Interviewer: The target is a DUF6314 domain-containing protein, and the site is a surface of strands and adjoining loops that mixes aromatic and charged side chains. The binder is a 66-residue minibinder.

Target sequence: MSEPWPVPDVLAFLAGRWRTVRCVRDLASGLEGRFEGSTVFDALPEGGLLSRESGAFTWQGVTRPAERTLRYLPGSVPGTADVCFADGRPFHGLDLSSGHHVADHPCAADLYRGEFTVGGPDSFRTVWRVGGPAKDLLLTTDYLRETPDARPTAEASPRSAGSSGPAGP

Starting binder: MRRVRRYRLTRAELRRFLARFGLADATVEAFPPGGPVTIHAEDARGRPVRVIVDRDGDYYNVILEE

The predicted pose of the binder on its target:
Amino acid sequence: MSEPWPVPDVLAFLAGRWRTVRCVRDLASGLEGRFEGSTVFDALPEGGLLSRESGAFTWQGVTRPAERTLRYLPGSVPGTADVCFADGRPFHGLDLSSGHHVADHPCAADLYRGEFTVGGPDSFRTVWRVGGPAKDLLLTTDYLRETPDARPTAEASPRSAGSSGPAGP
Amino acid sequence: MRRVRRYRLTRAELRRFLARFGLADATVEAFPPGGPVTIHAEDARGRPVRVIVDRDGDYYNVILEE
């Protein structure tokens, strides 16, 4: 098993666009669904990132577009984040300095437990277990960083040293 | 459409509500918990609607935009 990839600055790591693939499994029935889309983390003017996930969810042959937003605000510890819902309510903390993080979020009689594992500079995975009296779901999501936006010329440079441009770092 | 309806539903009521639009609970639960999820669906006549679901403890606040 490969070691998690340490991320000393969560917001710097997440910024940009990620291909997003999620398997949703109902553990009681064994039925599965699949979400395919993207997650874009854009800078907020005051600091932090606005996270927008959008794509299509397929369940039992029916596919529907779906979207959700979260806010990733700078945490009290440098390099960490406080993850919040779009309206600012707290959700969970996020510290990927070891490349791994476990988050718990109780809601009424349900417990939502998320496990974050960074696989490298361009990949991470989340595993959410949603358990309660009436549900037991497993959400496994793979994130793969997409090619950064081209910035330096009218024609993109396929072999540039940096994603920010031909002269970039 | 310009029509917006708001509901406050238990889990059982949400399951029945979503079924009117051909949606299973799993569609709403396909996202990590807690925040509003917007699902693009269709009513019984195939007309587009948006279903916005936000869990609040034992209840779900639902906005239907037609």
């Amino acid at each position: 098993m490969s070691e998690p990839w340490p991320v000393p600055d969560v917001l710097a790591f997440l910024a940009g666009r990620w291909r997003t693939v999620r398997c949703v499994r109902d553990l009681a029935s064994g039925l599965e669904g699949r979400f395919e889309g993207s997650t874009v983390f854009d800078a907020l003017p005051e600091g932090g990132l606005l996270s927008r996930e959008s794509g299509a969810f397929t369940w039992q042959g029916v596919t529907r577009p779906a979207e959700r937003t979260l806010r990733y605000l700078p945490g009290s510890v440098p390099g960490t984040a406080d993850v919040c819902f779009a309206d600012g309510r707290p959700f969970h903390g996020l510290d990927l300095s070891s490349g791994h993080h476990v988050a718990d979020h109780p809601c009424a009689a349900d417990l939502y437990r998320g496990e974050f594992t960074v696989g490298g500079p361009d990949s991470f995975r989340t595993v959410w277990r949603v358990g309660g009296p009436a549900k037991d779901l497993l959400l496994t999501t793979d994130y793969l960083r997409e090619t950064p936006d081209a910035r330096p010329t009218a024609e993109a440079s396929p072999r540039s040293a940096g994603s920010s441009g031909p002269a970039g770092p | 459409m310009r029509r917006v309806r708001r509901y406050r539903l238990t889990r059982a009521e949400l399951r029945r509500f979503l079924a009117r639009f051909g949606l299973a609970d799993a569609t709403v639960e396909a996202f990590p918990p807690g925040g509003p999820v917007t699902i693009h669906a269709e009513d019984a006549r195939g007309r587009p609607v948006r279903v916005i679901v936000d869990r609040d403890g034992d209840y779900y606040n639902v906005i239907l935009e037609e």

How are variants judged?

Designer: All structures and outcomes here come from computation, not measurement. Each variant is compared with the template, the best design so far.

Interviewer: What does I39F, in the binder's second strand, do to the interaction?

Designer: It is predicted to loosen it greatly. I39 only grazes target R64, P65 and A66, whereas phenylalanine rests against A66. Binder F31 also loses contact with target E67, so the ring may disturb the neighbouring fit.

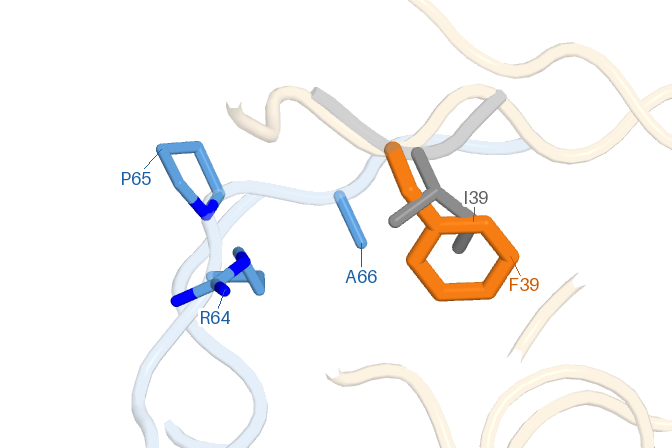
I39F beside target R64, P65 and A66, with the old side chain gray, the new one orange and target residues blue. Here and below, any dashes link polar atoms that lie close in one sampled model; the description keeps to bonds found in a majority of the models.

Interviewer: Does R11Y, in the first helix, make this a better binder?

Designer: Yes, in the prediction it does. Arginine holds a positive charge near target K135, while tyrosine lies against A134 and K135. Trading repulsion for packing probably explains the gain, and R11Y joins the template.

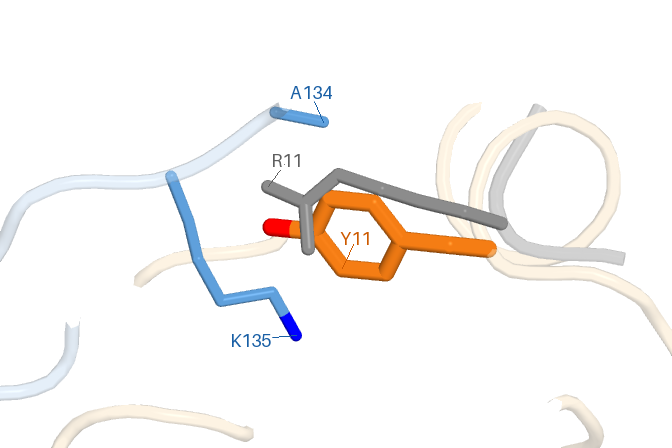
R11Y with target A134 and K135.

Interviewer: Is R55A, in the third strand, affinity-enhancing, affinity-reducing or neutral?

Designer: Strongly affinity-reducing, as modelled. Although near target K135, R55 forms a salt bridge with target D110 and hydrogen bonds with Y112, R89 and the C107 backbone. Alanine merely brushes R89, and losing that polar network is the likely cost.

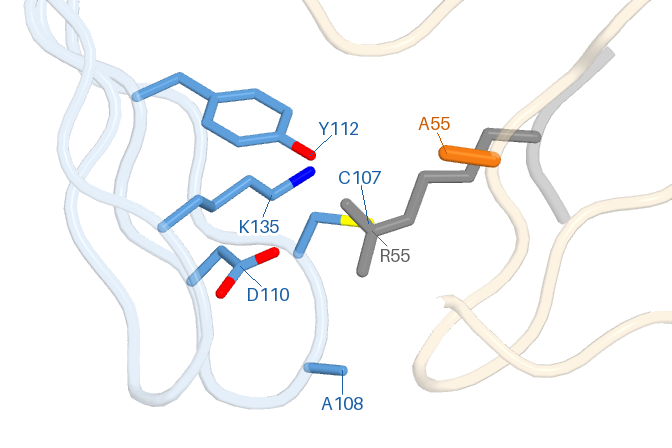
R55A with target C107, D110, Y112 and K135.

Interviewer: Does H40Y, in the second strand, strengthen binding?

Designer: No, predicted binding stays about the same. Both residues pair backbone to backbone with target P65 and hydrogen-bond to E67. Tyrosine's extra packing against E67 brings no evident benefit, so H40 stays.

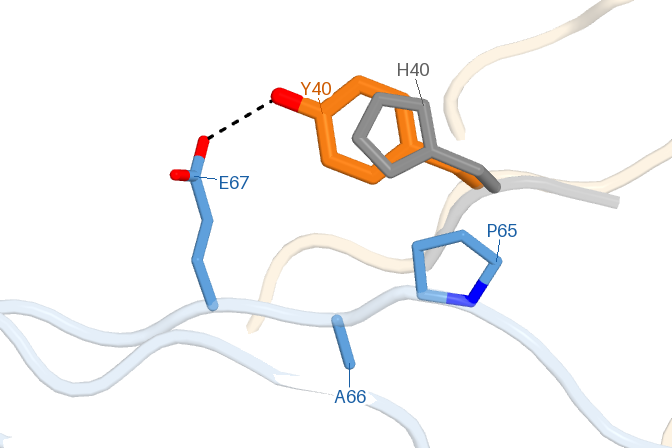
H40Y with target P65, A66 and E67.

Interviewer: How does T38N, on the same strand, fare against the template?

Designer: About equally, by computation. Like threonine, asparagine touches target E67 and shares a main-chain hydrogen bond with it, a bond that needs no particular side chain. The edit is not kept.

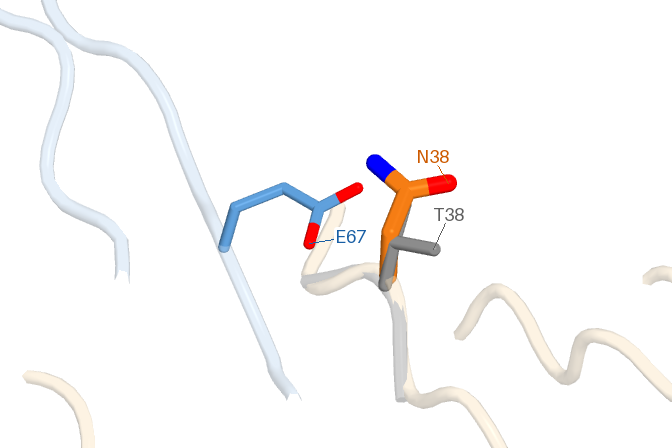
T38N with target E67.

Interviewer: Say what F31L, in the second helix, does to the interaction.

Designer: Nothing notable; the modelled interaction holds. Leucine keeps phenylalanine's contacts with target F35, E53, A66 and R68 and adds E67. A sizeable hydrophobic group seems sufficient without a ring, though the template retains F31.

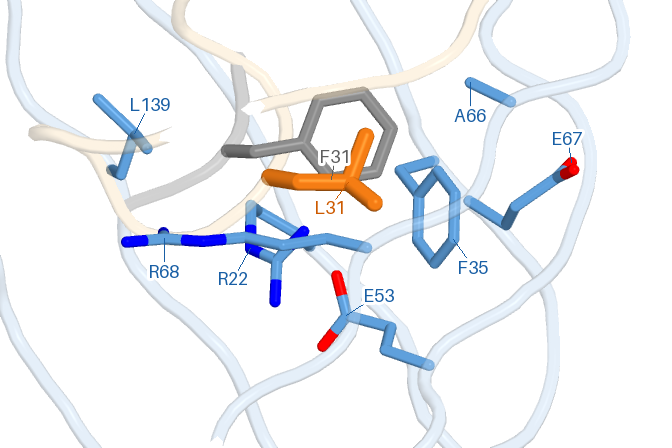
F31L with target F35, E53, A66, E67 and R68.

Interviewer: Does the loop edit P36V make a better binder?

Designer: No, it is predicted to make a worse one. Both residues skim target E67, R68 and T69, and only proline brushes A86. Such faint contacts explain little; proline's restricted backbone may help shape the loop.

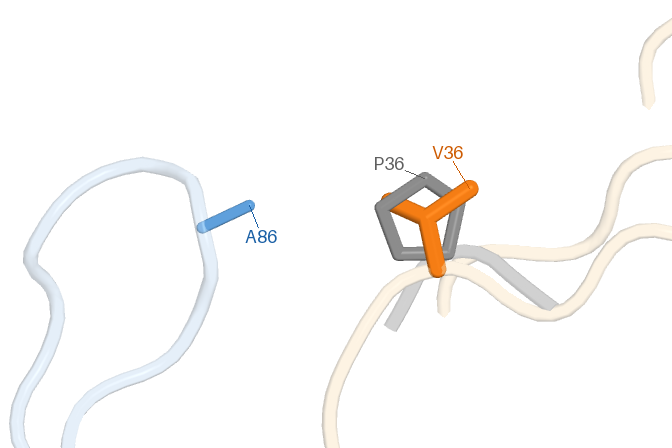
P36V with target A86.

Interviewer: How would you classify A30Y, in the second helix?

Designer: As sharply reducing predicted affinity. Alanine sits against target F57 and hydrogen-bonds through its backbone to R22. Tyrosine reaches target V24, F57, W59 and L137 and bonds to D26, but the R22 bond disappears, and binder F31 loses target E53 and R68. The added bulk seems to unseat the helix.

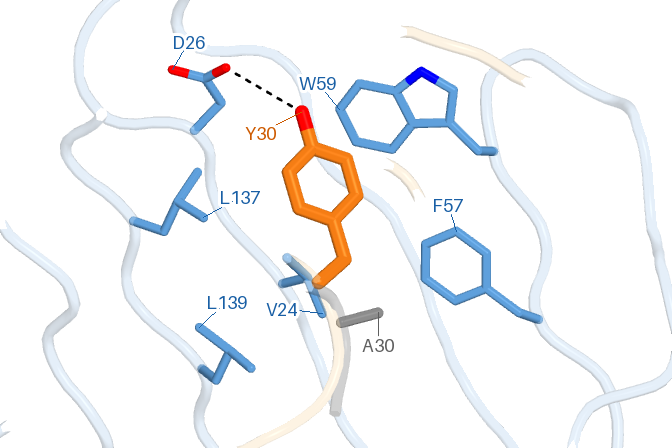
A30Y with target V24, D26, F57, W59 and L137.

Interviewer: Does P32L, in the loop after that helix, strengthen binding?

Designer: Yes, it strengthens computed binding. Proline contacts target R22, R68, W128 and L139, yet leucine only grazes Y112 and L139, so its own contacts don't explain the gain. The loop may settle differently: the backbone hydrogen bond to target R68 passes from binder position 32 to F31, and binder P33 trades target W128 for F85. The template is now R11Y/P32L.

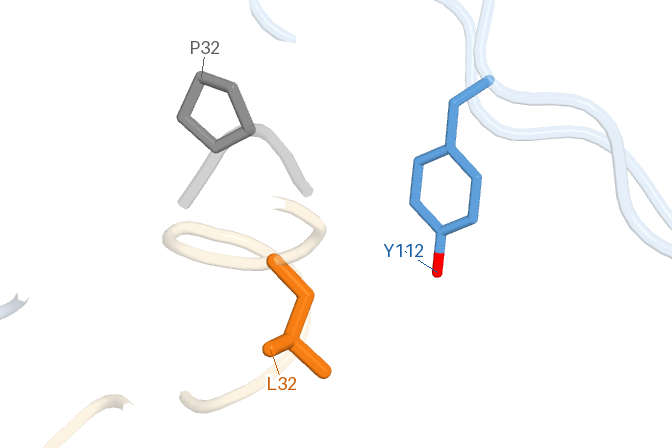
P32L near target Y112, with the old binder laid onto the new pose.

Interviewer: How does H40Y fare on this new template?

Designer: About equally again, in the prediction. The bonds to target P65 and E67 persist, and added packing against E67 makes no clear difference. Histidine remains.

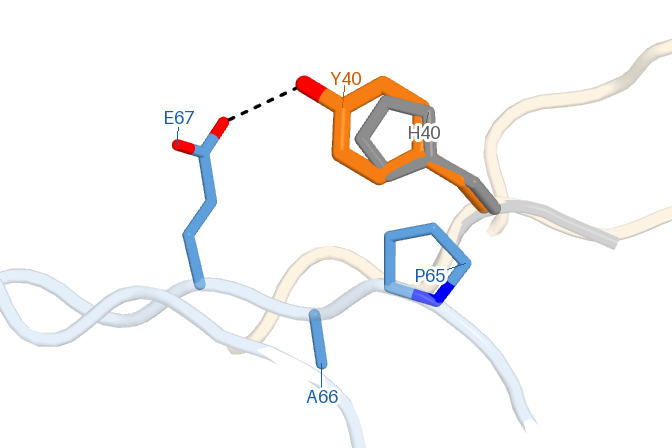
H40Y beside target P65, A66 and E67.

Interviewer: What does E29L, in the second helix, do to the interaction?

Designer: The interaction is expected to hold. Leucine gives up glutamate's salt bridge with target K135 but still leans on K135 and L137. That charge pair appears dispensable here, but with no gain, E29 stays.

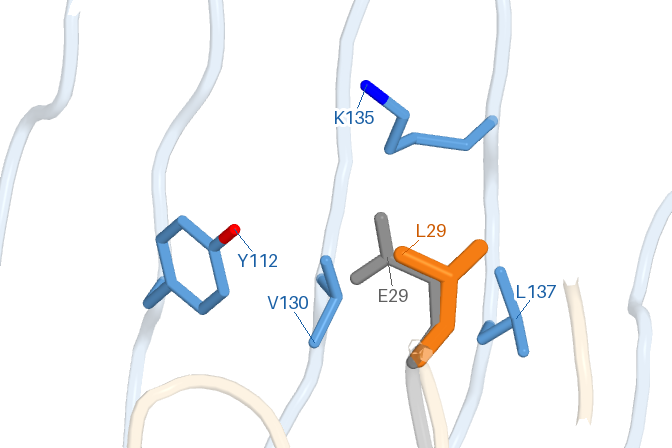
E29L with target Y112, V130, K135 and L137.

Interviewer: Does R55Q make this a better binder?

Designer: No, a worse one, as modelled. Glutamine still touches target C107 and hydrogen-bonds to R89, D110 and Y112, but lacks the D110 salt bridge and the bond to the C107 backbone. Together with the alanine variant, this suggests that arginine's charge and reach matter.

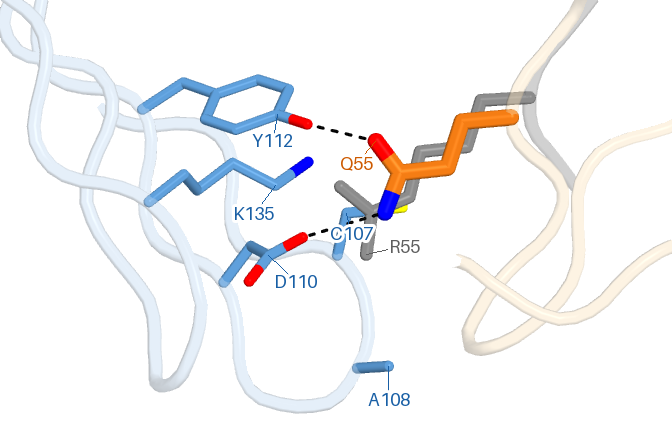
R55Q with target C107, D110, Y112 and K135.

Interviewer: Classify A41W, in the second strand, by its effect on affinity.

Designer: Affinity-reducing, by prediction. Alanine scarcely meets target R64, while tryptophan presses against it, and binder I39 gains contact with it too. These additions don't account for the decline; the large ring may be hard to accommodate.

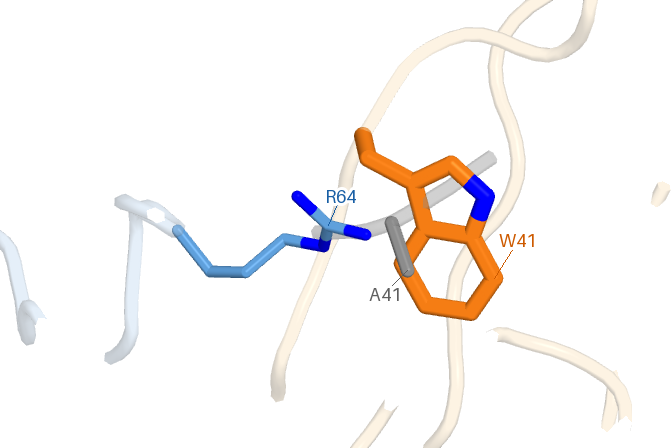
A41W with target R64.

Interviewer: Does I39W strengthen binding?

Designer: No, predicted binding gets weaker. Tryptophan replaces isoleucine's glancing contacts with packing against target F57, R64 and A66. Since phenylalanine also loses here, the position seems to suit a compact, branched side chain, a type that generally favors strands.

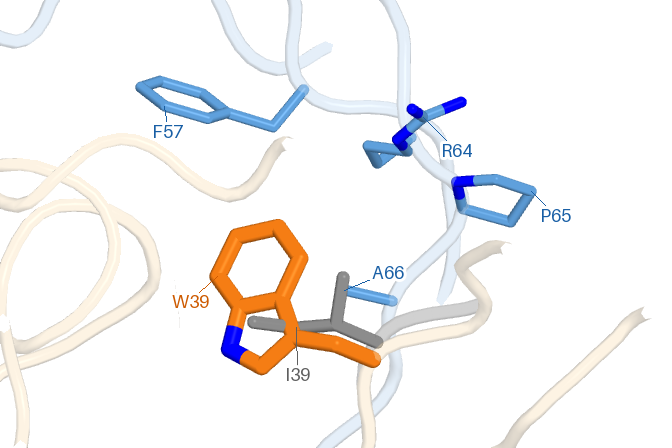
I39W with target F57, R64, P65 and A66.

Interviewer: How does A30L fare?

Designer: Far worse, by computation. Leucine keeps alanine's bond to target R22 and contact with F57, and adds target F35. Losing the R22 bond therefore cannot explain both this and the tyrosine variant; limited room is the likelier common cause.

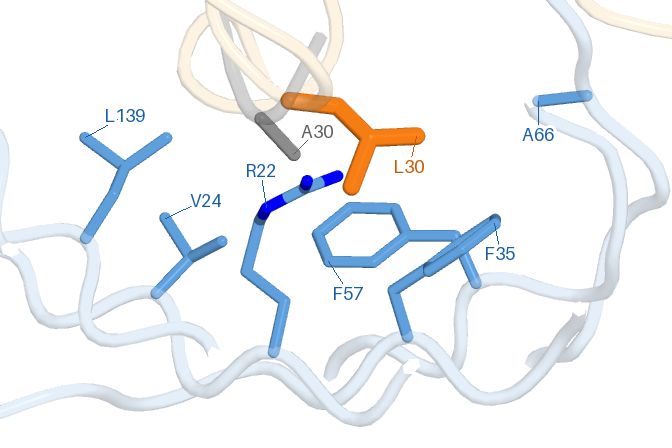
A30L with target R22, F35 and F57.

Interviewer: Say what the loop edit P33G does to the interaction.

Designer: It tightens the modelled interaction. Proline lies against target F85, F91 and Y112, whereas glycine hardly reaches Y112. However, binder E29 now touches and hydrogen-bonds to target Y112, and binder L32 meets target R68. Glycine's flexibility may let its neighbours fit better, and the edit is carried forward.

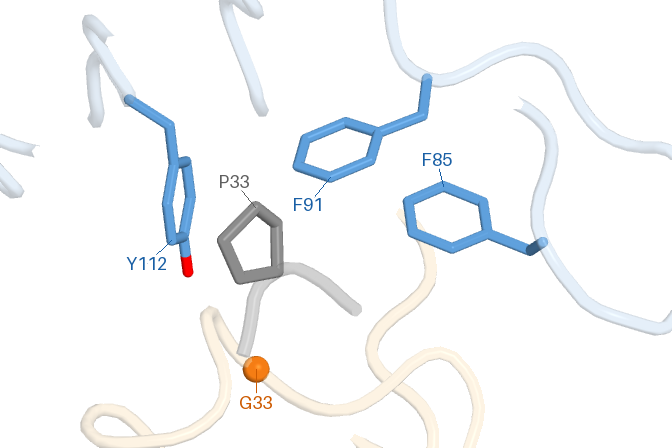
P33G with target F85, F91 and Y112.

Interviewer: Does H40W make a better binder?

Designer: No, it is predicted to be about the same. Tryptophan keeps the backbone pairing with target P65 and swaps the hydrogen bond to E67 for packing against A66 and E67. As with tyrosine, the main chain seems to be what counts. H40 is retained.

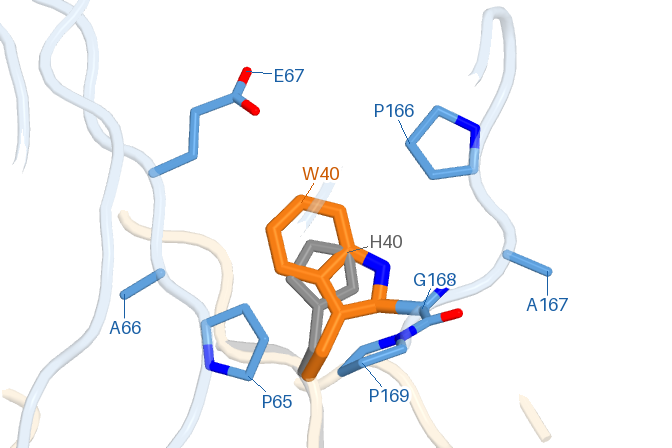
H40W with target P65 to E67 and P166 to P169.

Interviewer: Is D56L, in the third strand, affinity-enhancing, affinity-reducing or neutral?

Designer: Neutral, as computed. Aspartate forms a salt bridge with target R89, and leucine rests against that residue instead. One contact may compensate for the other, and the template keeps D56.

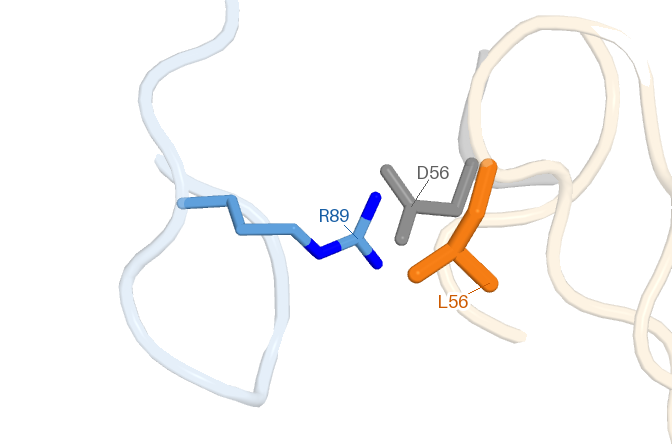
D56L with target R89.

Interviewer: Which design is best overall?

Designer: R11Y/P32L/P33G, which is predicted to bind far better than the starting design and has a confidently modelled interface.

Final sequence: MRRVRRYRLTYAELRRFLARFGLADATVEAFLGGGPVTIHAEDARGRPVRVIVDRDGDYYNVILEE

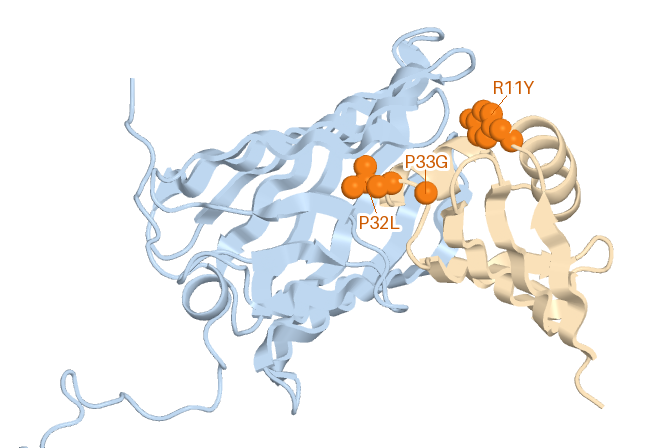
The whole final complex, with the target pale blue, the binder pale orange and the side chains changed by R11Y/P32L/P33G as orange spheres.

Interviewer: What does this target want from a binder?

Designer: The predictions favor arginine at binder position 55, facing target D110, C107 and Y112, and tyrosine over arginine at 11, beside target K135. In the second helix they favor a small alanine at 30, against target F57, followed by phenylalanine or leucine at 31.

In the loop they favor leucine at 32, glycine at 33 and proline at 36. With that combination, binder L32 nestles among target R68, F91, Y112, W128 and L139. Binder positions 38 and 40 pair with the backbone of target E67 and P65 and tolerate the substitutions tried, while the salt bridges at binder 29 and 56 can each give way to leucine.

What to avoid, by these predictions, is shortening binder R55, adding bulk at 30, or placing large aromatic rings at 39 or 41. Those bulkier side chains touch more of the target, yet each lowers predicted binding.